Scientist: The target is the bacterial pilus assembly protein PilZ: MAEKRNINRYRKRLQLRFGENGPAHMAFTEDISESGLFIRTSRVYPPNTNLEIELLSIEDDELVNMKGVVMWAKAVPSALLRTAKKSGMGVKITNITSGEECYNKLLD

The starting design is a 71-residue minibinder: QYSLEFYRKVLSKDVFEFVLMLAEIVKEKEGDENYEEIKKRYVKASLKEFKKYVKDEKFKLVKEMYKLLLN

Predicted starting complex, target first:
Amino acid sequence: MAEKRNINRYRKRLQLRFGENGPAHMAFTEDISESGLFIRTSRVYPPNTNLEIELLSIEDDELVNMKGVVMWAKAVPSALLRTAKKSGMGVKITNITSGEECYNKLLD
Amino acid sequence: QYSLEFYRKVLSKDVFEFVLMLAEIVKEKEGDENYEEIKKRYVKASLKEFKKYVKDEKFKLVKEMYKLLLN
Repeated sequence: MAEKRNINRYRKRLQLRFGENGPAHMAFTEDISESGLFIRTSRVYPPNTNLEIELLSIEDDELVNMKGVVMWAKAVPSALLRTAKKSGMGVKITNITSGEECYNKLLD
Repeated sequence: QYSLEFYRKVLSKDVFEFVLMLAEIVKEKEGDENYEEIKKRYVKASLKEFKKYVKDEKFKLVKEMYKLLLN
């Protein structure tokens, strides 16, 4: 079967940890794709920051370790958590260091 | 019996927002026949991660906040 070249986004809110010097901060994704993910967090880093990410698949009881780079960041005051606007970061995945098969199963 | 505003003030912003989102995700599954088991799995996985990275005093507050939100 020919594989799609366009990036499909999957609305998956998955538990993860992320950080510049290790995956220290806990958050959730809002959506994921083959090439990236949106991390929903008020702790945003500026564009071009390299991140270490540890994504938890509760279903498989498995961790996905990856590296990414911040492509954009948006900070919204926490009082607006119920609005359509969300604080967070669009992150491009630069490398999946372990758990790639687990990650690929989540893209559905 | 503490309010959500209390937890907002005493927990770090990251921790508070995380707990709110997990509870929201779990509540969306209320219609599932396996809801009670799903709830336990998600909260347990979350607490396992919090135990690694928050001090014991904050860990207790997180557990209390889950009870408030999901009880």

Where do they meet?

Colleague: Mainly where the binder's second and third helices cross the target's strands. The target offers nonpolar surface at Met26, Ala27, Phe28 and the loop residue Ile58, along with polar Gln15 and Ser42 and charged Arg13, Arg17, Arg43, Glu54 and Glu59. All the structures and outcomes here are computed, and none is confirmed by experiment.

Scientist: Each step alters the running best, initially the starting binder. Does Leu22Arg favour binding or disfavour it?

Colleague: Disfavours it, in the prediction. Leu22, in helix 2, rests against the target's Phe28. Arginine keeps that contact and adds a hydrogen bond to target Gln15, but the salt bridge from binder Arg41 to target Glu59 disappears. The new bond may not repay the cost of placing a charge in a nonpolar patch.

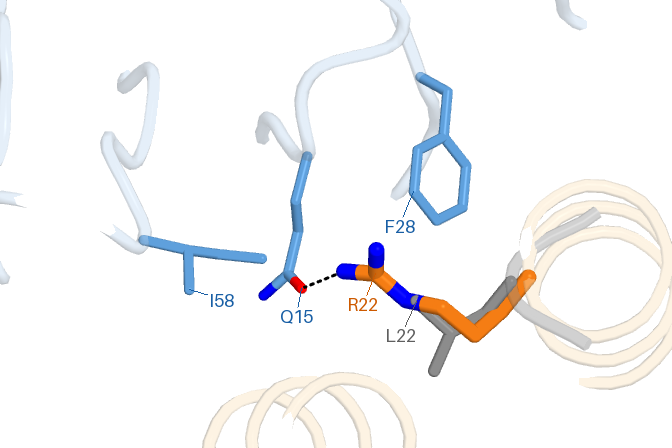
Leu22Arg, with the old side chain gray, the new one orange, and target Gln15, Phe28 and Ile58 blue. In every panel, a dashed line is a polar contact in that particular model; the text follows the consensus of the predictions, so the two can differ.

Scientist: Is predicted binding diminished in the Asp14Asn/Glu28Tyr variant?

Colleague: Yes, greatly. These helix 2 acids form salt bridges, Asp14 with target Arg43 and Glu28 with target Arg13. Both charges go, and the binder can no longer be placed reliably. This step cannot tell us which loss matters more.

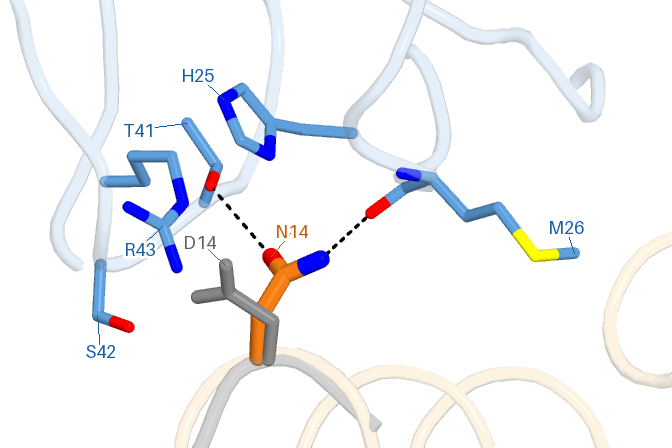
Asp14Asn beside target His25, Ser42 and Arg43.

Scientist: What is the expected affinity change for Glu17Lys/Phe50Leu?

Colleague: A large decrease. Glu17 in helix 2 hydrogen-bonds to target Ser42, and Phe50 in helix 3 lies against target Met26. The variant has no dependable binding arrangement, and the charge reversal, the smaller nonpolar side chain or both could be responsible.

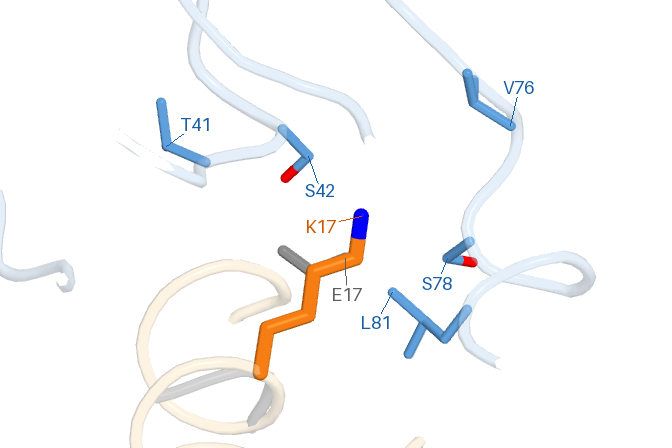
Glu17Lys laid onto the earlier design's pose, near target Thr41, Ser42 and Leu81.

Scientist: Does Ala45Trp favour binding or disfavour it?

Colleague: It is predicted to disfavour it strongly. Ala45, in helix 3, sits against target Ile58. With tryptophan the docking becomes uncertain, plausibly because a double ring cannot fit where a methyl group does.

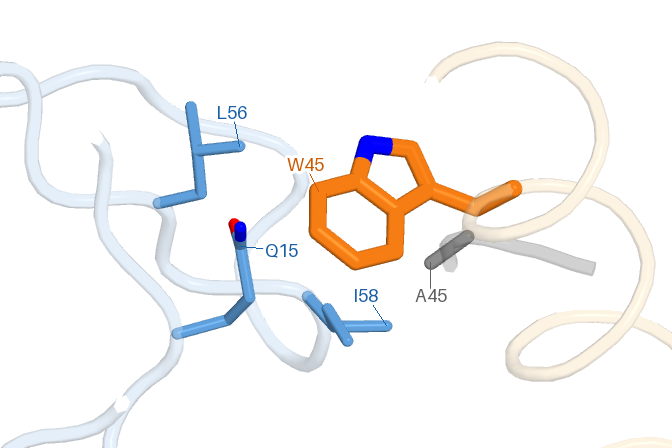
Ala45Trp with target Gln15, Leu56 and Ile58.

Scientist: Is binding diminished with Asp14Trp/Phe50Leu?

Colleague: Yes, modelled binding falls sharply. The binder gives up the acid that pairs with target Arg43 and the ring that meets target Met26, and no convincing complex emerges. Phe50Leu now appears in two heavy losses, which is suggestive, but each time it has a companion.

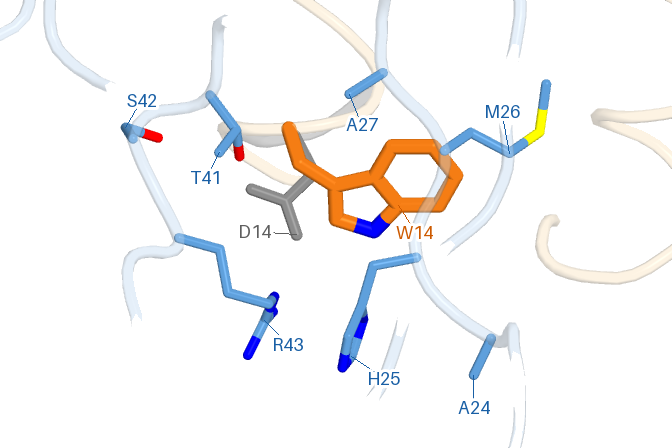
Asp14Trp laid onto the earlier design's pose, near target His25, Met26 and Arg43.

Scientist: What affinity change is expected for Ile25Ser?

Colleague: A large decrease. Ile25, in helix 2, nestles against target Arg13 and Phe28. Small, polar serine probably leaves that surface poorly covered, though the variant's position is too uncertain to show it.

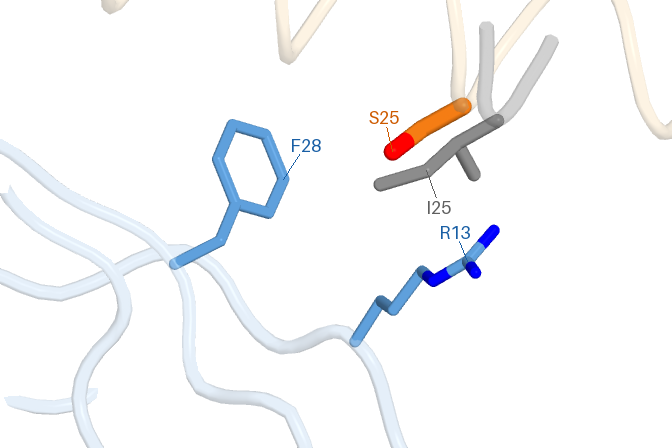
Ile25Ser with target Arg13 and Phe28.

Scientist: Does Glu49Gln favour predicted binding or disfavour it?

Colleague: Neither, it seems, so the starting design stays. Glu49, in helix 3, forms a salt bridge with target Arg17 and touches target Met26, but also sits near the target's negative Glu54. Glutamine trades these for contact with target Gln15. Losing an attraction and a repulsion together may roughly cancel out.

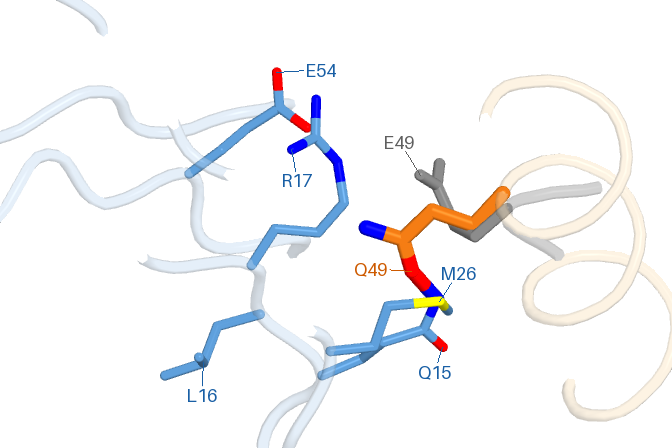
Glu49Gln among target Gln15, Arg17, Met26 and Glu54.

Scientist: Is binding diminished in the Phe18Leu/Tyr42Asn variant?

Colleague: Yes, it is predicted to be diminished. Phe18, in helix 2, spans target Gln15, Met26, Ala27 and Phe28, while Tyr42 in helix 3 leans on target Ile58. Removing both rings presumably reduces the buried surface, but there is no trustworthy arrangement to inspect, and the two effects cannot be separated.

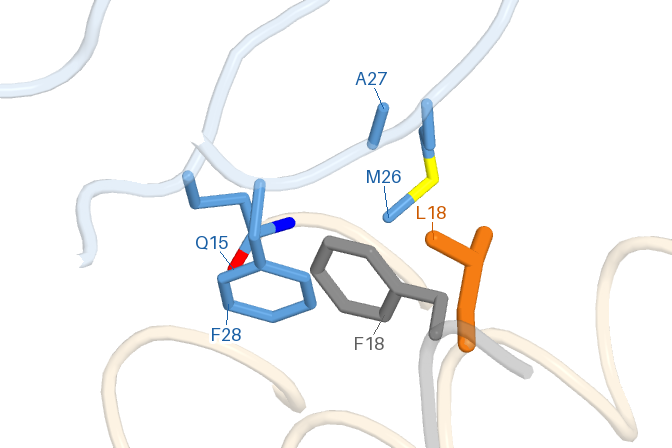
Phe18Leu against target Gln15, Met26, Ala27 and Phe28.

Scientist: What is the expected affinity change for Asp14Thr?

Colleague: None to speak of, and it is not kept. The salt bridge to target Arg43 goes, and threonine only grazes target Thr41, Ser42 and Arg43. Elsewhere, binder Arg41 gains contact with target Ile58, while binder Tyr53 stops resting against target Arg17. The Asp14 bridge therefore looks dispensable, which shifts suspicion toward the companion substitutions in the earlier pairs.

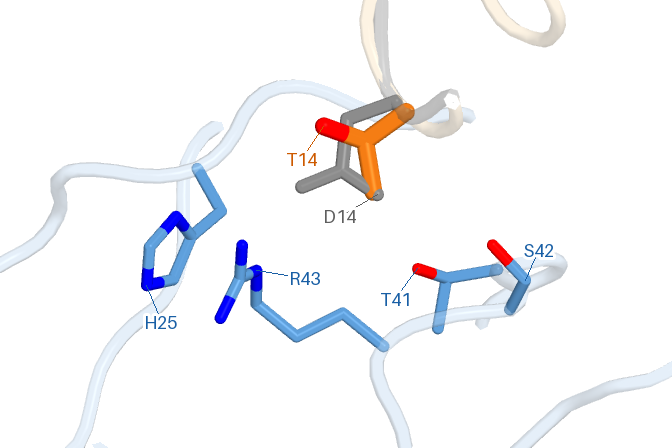
Asp14Thr near target His25, Thr41, Ser42 and Arg43.

Scientist: Does Asp14Leu/Ala45Ser favour binding or disfavour it?

Colleague: Disfavours it heavily, as computed, leaving the binder's placement unresolved. Leucine replaces the acid facing target Arg43, and serine adds a hydroxyl beside the target's nonpolar Ile58. Either mismatch could matter, since tolerance of threonine at binder position 14 need not extend to leucine.

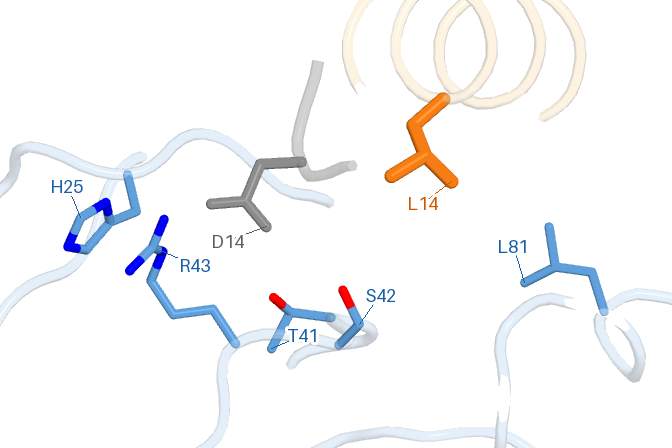
Asp14Leu laid onto the earlier design's pose, near target His25, Ser42 and Arg43.

Scientist: Is predicted binding diminished with Asp56Pro?

Colleague: No; it is enhanced, and this becomes the running best. Binder position 56, in helix 4, makes no lasting contact with the target before or after, although binder Arg41 gains contact with target Ile58. Proline restricts the backbone and might steady the start of that helix, but this is only an inference.

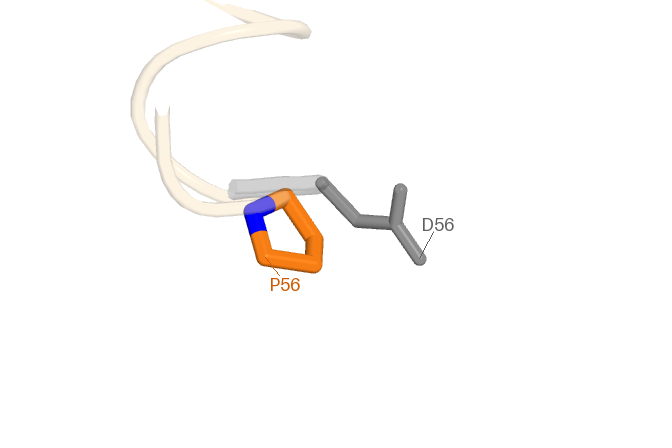
Asp56Pro, with no target residue near enough to draw.

Scientist: On that background, what affinity change is expected for Leu22Arg?

Colleague: A large decrease. Again arginine keeps leucine's contact with target Phe28 and hydrogen-bonds to target Gln15. Those contacts alone don't explain the loss, but a decline on both backgrounds suggests that this position suits a nonpolar side chain better than a long, charged one.

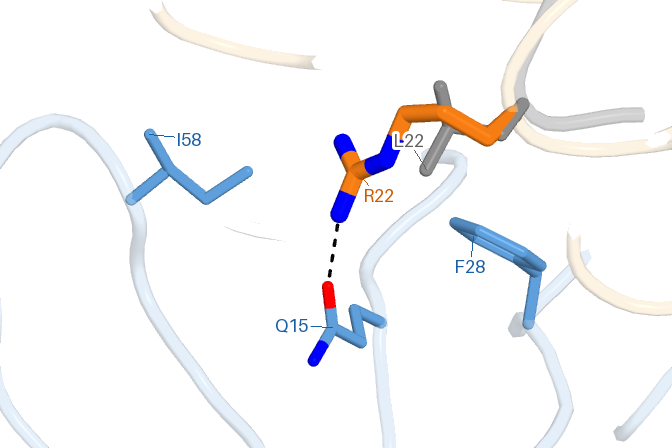
Leu22Arg with target Gln15, Phe28 and Ile58.

Scientist: Does Arg8Trp/Phe18Asp favour binding or disfavour it?

Colleague: It strongly disfavours modelled binding, and no clear docking survives. Beforehand, Arg8 in helix 1 touches target Leu81, and Phe18 covers the patch around target Met26 and Phe28. Burying an acid there would probably be costly, though Arg8Trp may contribute too.

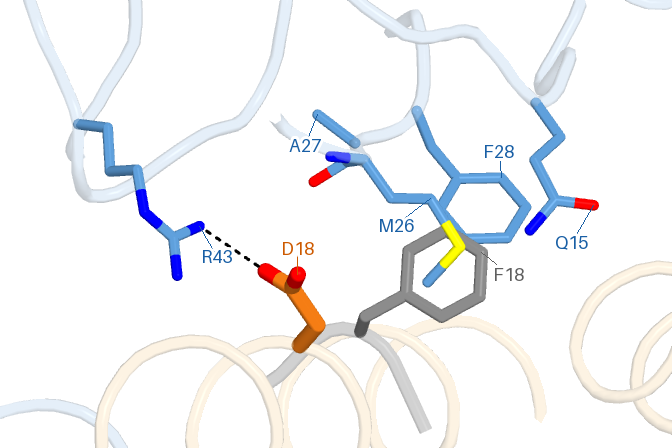
Phe18Asp with target Gln15, Met26, Ala27, Phe28 and Arg43.

Scientist: Is binding diminished with Glu28Tyr alone?

Colleague: Yes, the predicted drop is large, and the binder's position becomes doubtful. Neutral tyrosine cannot reproduce the salt bridge to target Arg13, and its bulk may also interfere. This substitution could by itself account for the earlier Asp14Asn/Glu28Tyr result.

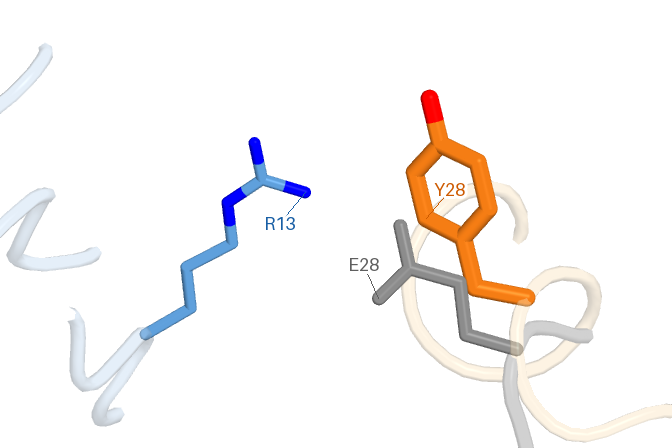
Glu28Tyr beside target Arg13.

Scientist: What is the expected affinity change for Val54Leu?

Colleague: A large increase, so it joins Asp56Pro in the running best. Neither valine nor leucine at this binder loop position touches the target consistently, so the contacts offer no explanation. Perhaps leucine fits better within the binder and helps hold its helices in place.

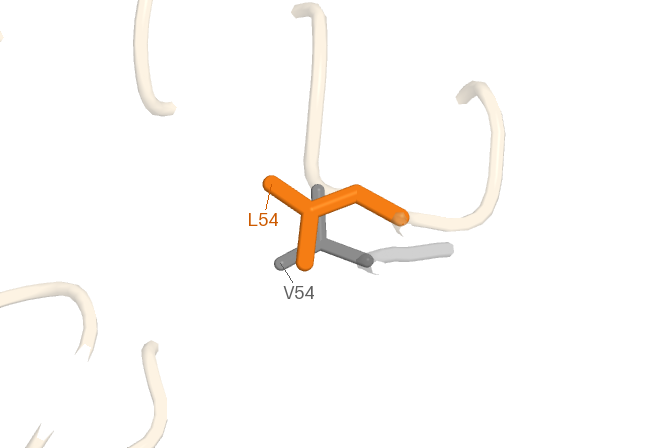
Val54Leu, with no target residue within drawing range.

Scientist: Does Glu49Ser/Tyr53Thr favour binding or disfavour it?

Colleague: Favours it, in the prediction, and both helix 3 substitutions are carried forward. Ser49 gives up the salt bridge to target Arg17 but still touches that residue and target Met26, and it hydrogen-bonds to target Gln15. Tyr53, by now lying against target Met26, becomes a threonine touching target Ala24. Binder Lys52 gains a salt bridge with target Glu54, while binder Met21 loses contact with target Arg13 and Arg40. Replacing a repulsion near target Glu54 with an attraction may help, but neither substitution can take the credit alone.

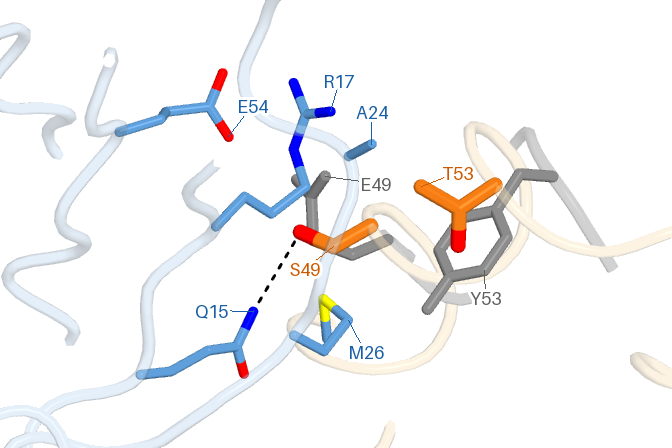
Glu49Ser/Tyr53Thr with target Gln15, Arg17, Ala24, Met26 and Glu54.

Scientist: Is predicted binding diminished in the Leu4Tyr/Ile25Met variant?

Colleague: Yes, diminished. Binder position 4, in helix 1, has no persistent target contact either way, and methionine meets target Arg13 and Phe28 just as isoleucine does. The contacts leave the loss unexplained. Flexible methionine may fit less snugly, or tyrosine may disturb the binder itself.

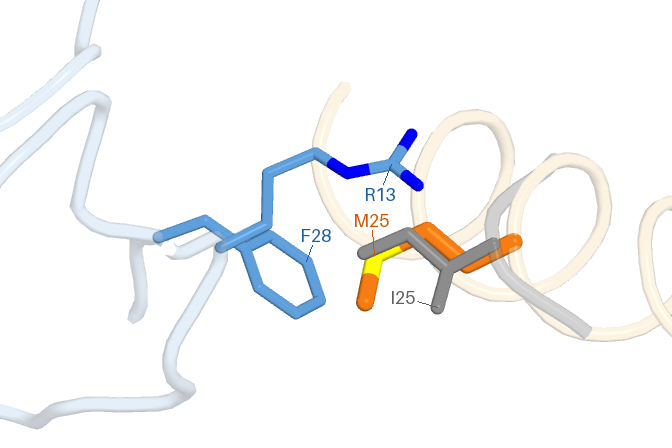
Ile25Met against target Arg13 and Phe28.

Scientist: What affinity change is expected for Asp14Glu/Ser49Gly?

Colleague: None to speak of, so the running best stands. Glu14 keeps the salt bridge to target Arg43 and reaches target His25 with a hydrogen bond. Gly49 loses the hydrogen bond to target Gln15 and only brushes that residue and target Arg17 and Met26. A gain may offset a loss, or both may matter little.

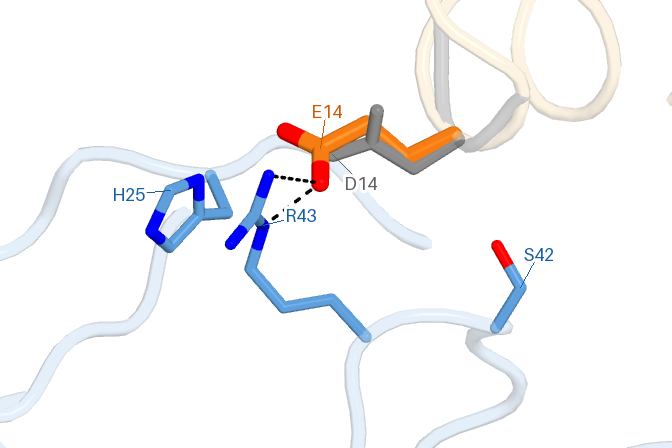
Asp14Glu with target His25, Ser42 and Arg43.

Scientist: Which design is best overall?

Colleague: The one carrying Glu49Ser/Tyr53Thr/Val54Leu/Asp56Pro, with a confidently modelled interface and far better predicted binding than the start. Its sequence is: QYSLEFYRKVLSKDVFEFVLMLAEIVKEKEGDENYEEIKKRYVKASLKSFKKTLKPEKFKLVKEMYKLLLN

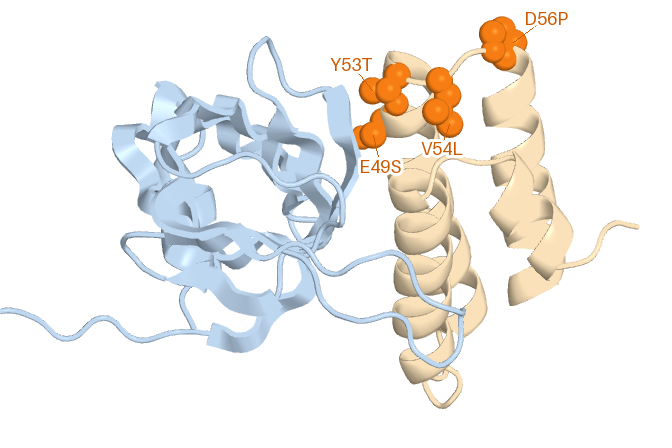
The whole final complex, with the target pale blue, the binder pale orange and the side chains that differ from the start as orange spheres.

Scientist: What does this target want from a binder?

Colleague: The predictions favour a nonpolar face on helix 2, with Phe18, Met21, Leu22 and Ile25 gathered over target Phe28, and an acid at binder position 28 to meet target Arg13. Binder Glu17 hydrogen-bonds to target Ser42, and the rings of binder Tyr42 and Phe50 cover target Ile58 and Met26, although these three, like Phe18, are changed only in pairs. Binder position 14 can do without its salt bridge, at least as threonine.

Along helix 3, they favour a small alanine at 45, and small polar serine and threonine together at 49 and 53, with Lys52 pairing with target Glu54. They also favour leucine at binder position 54 and proline at 56, so residues outside the contact surface deserve attention. The changes to avoid in the binder are arginine at 22, serine at 25, tyrosine at 28 and a bulky ring at 45, each of which weakens predicted binding by itself.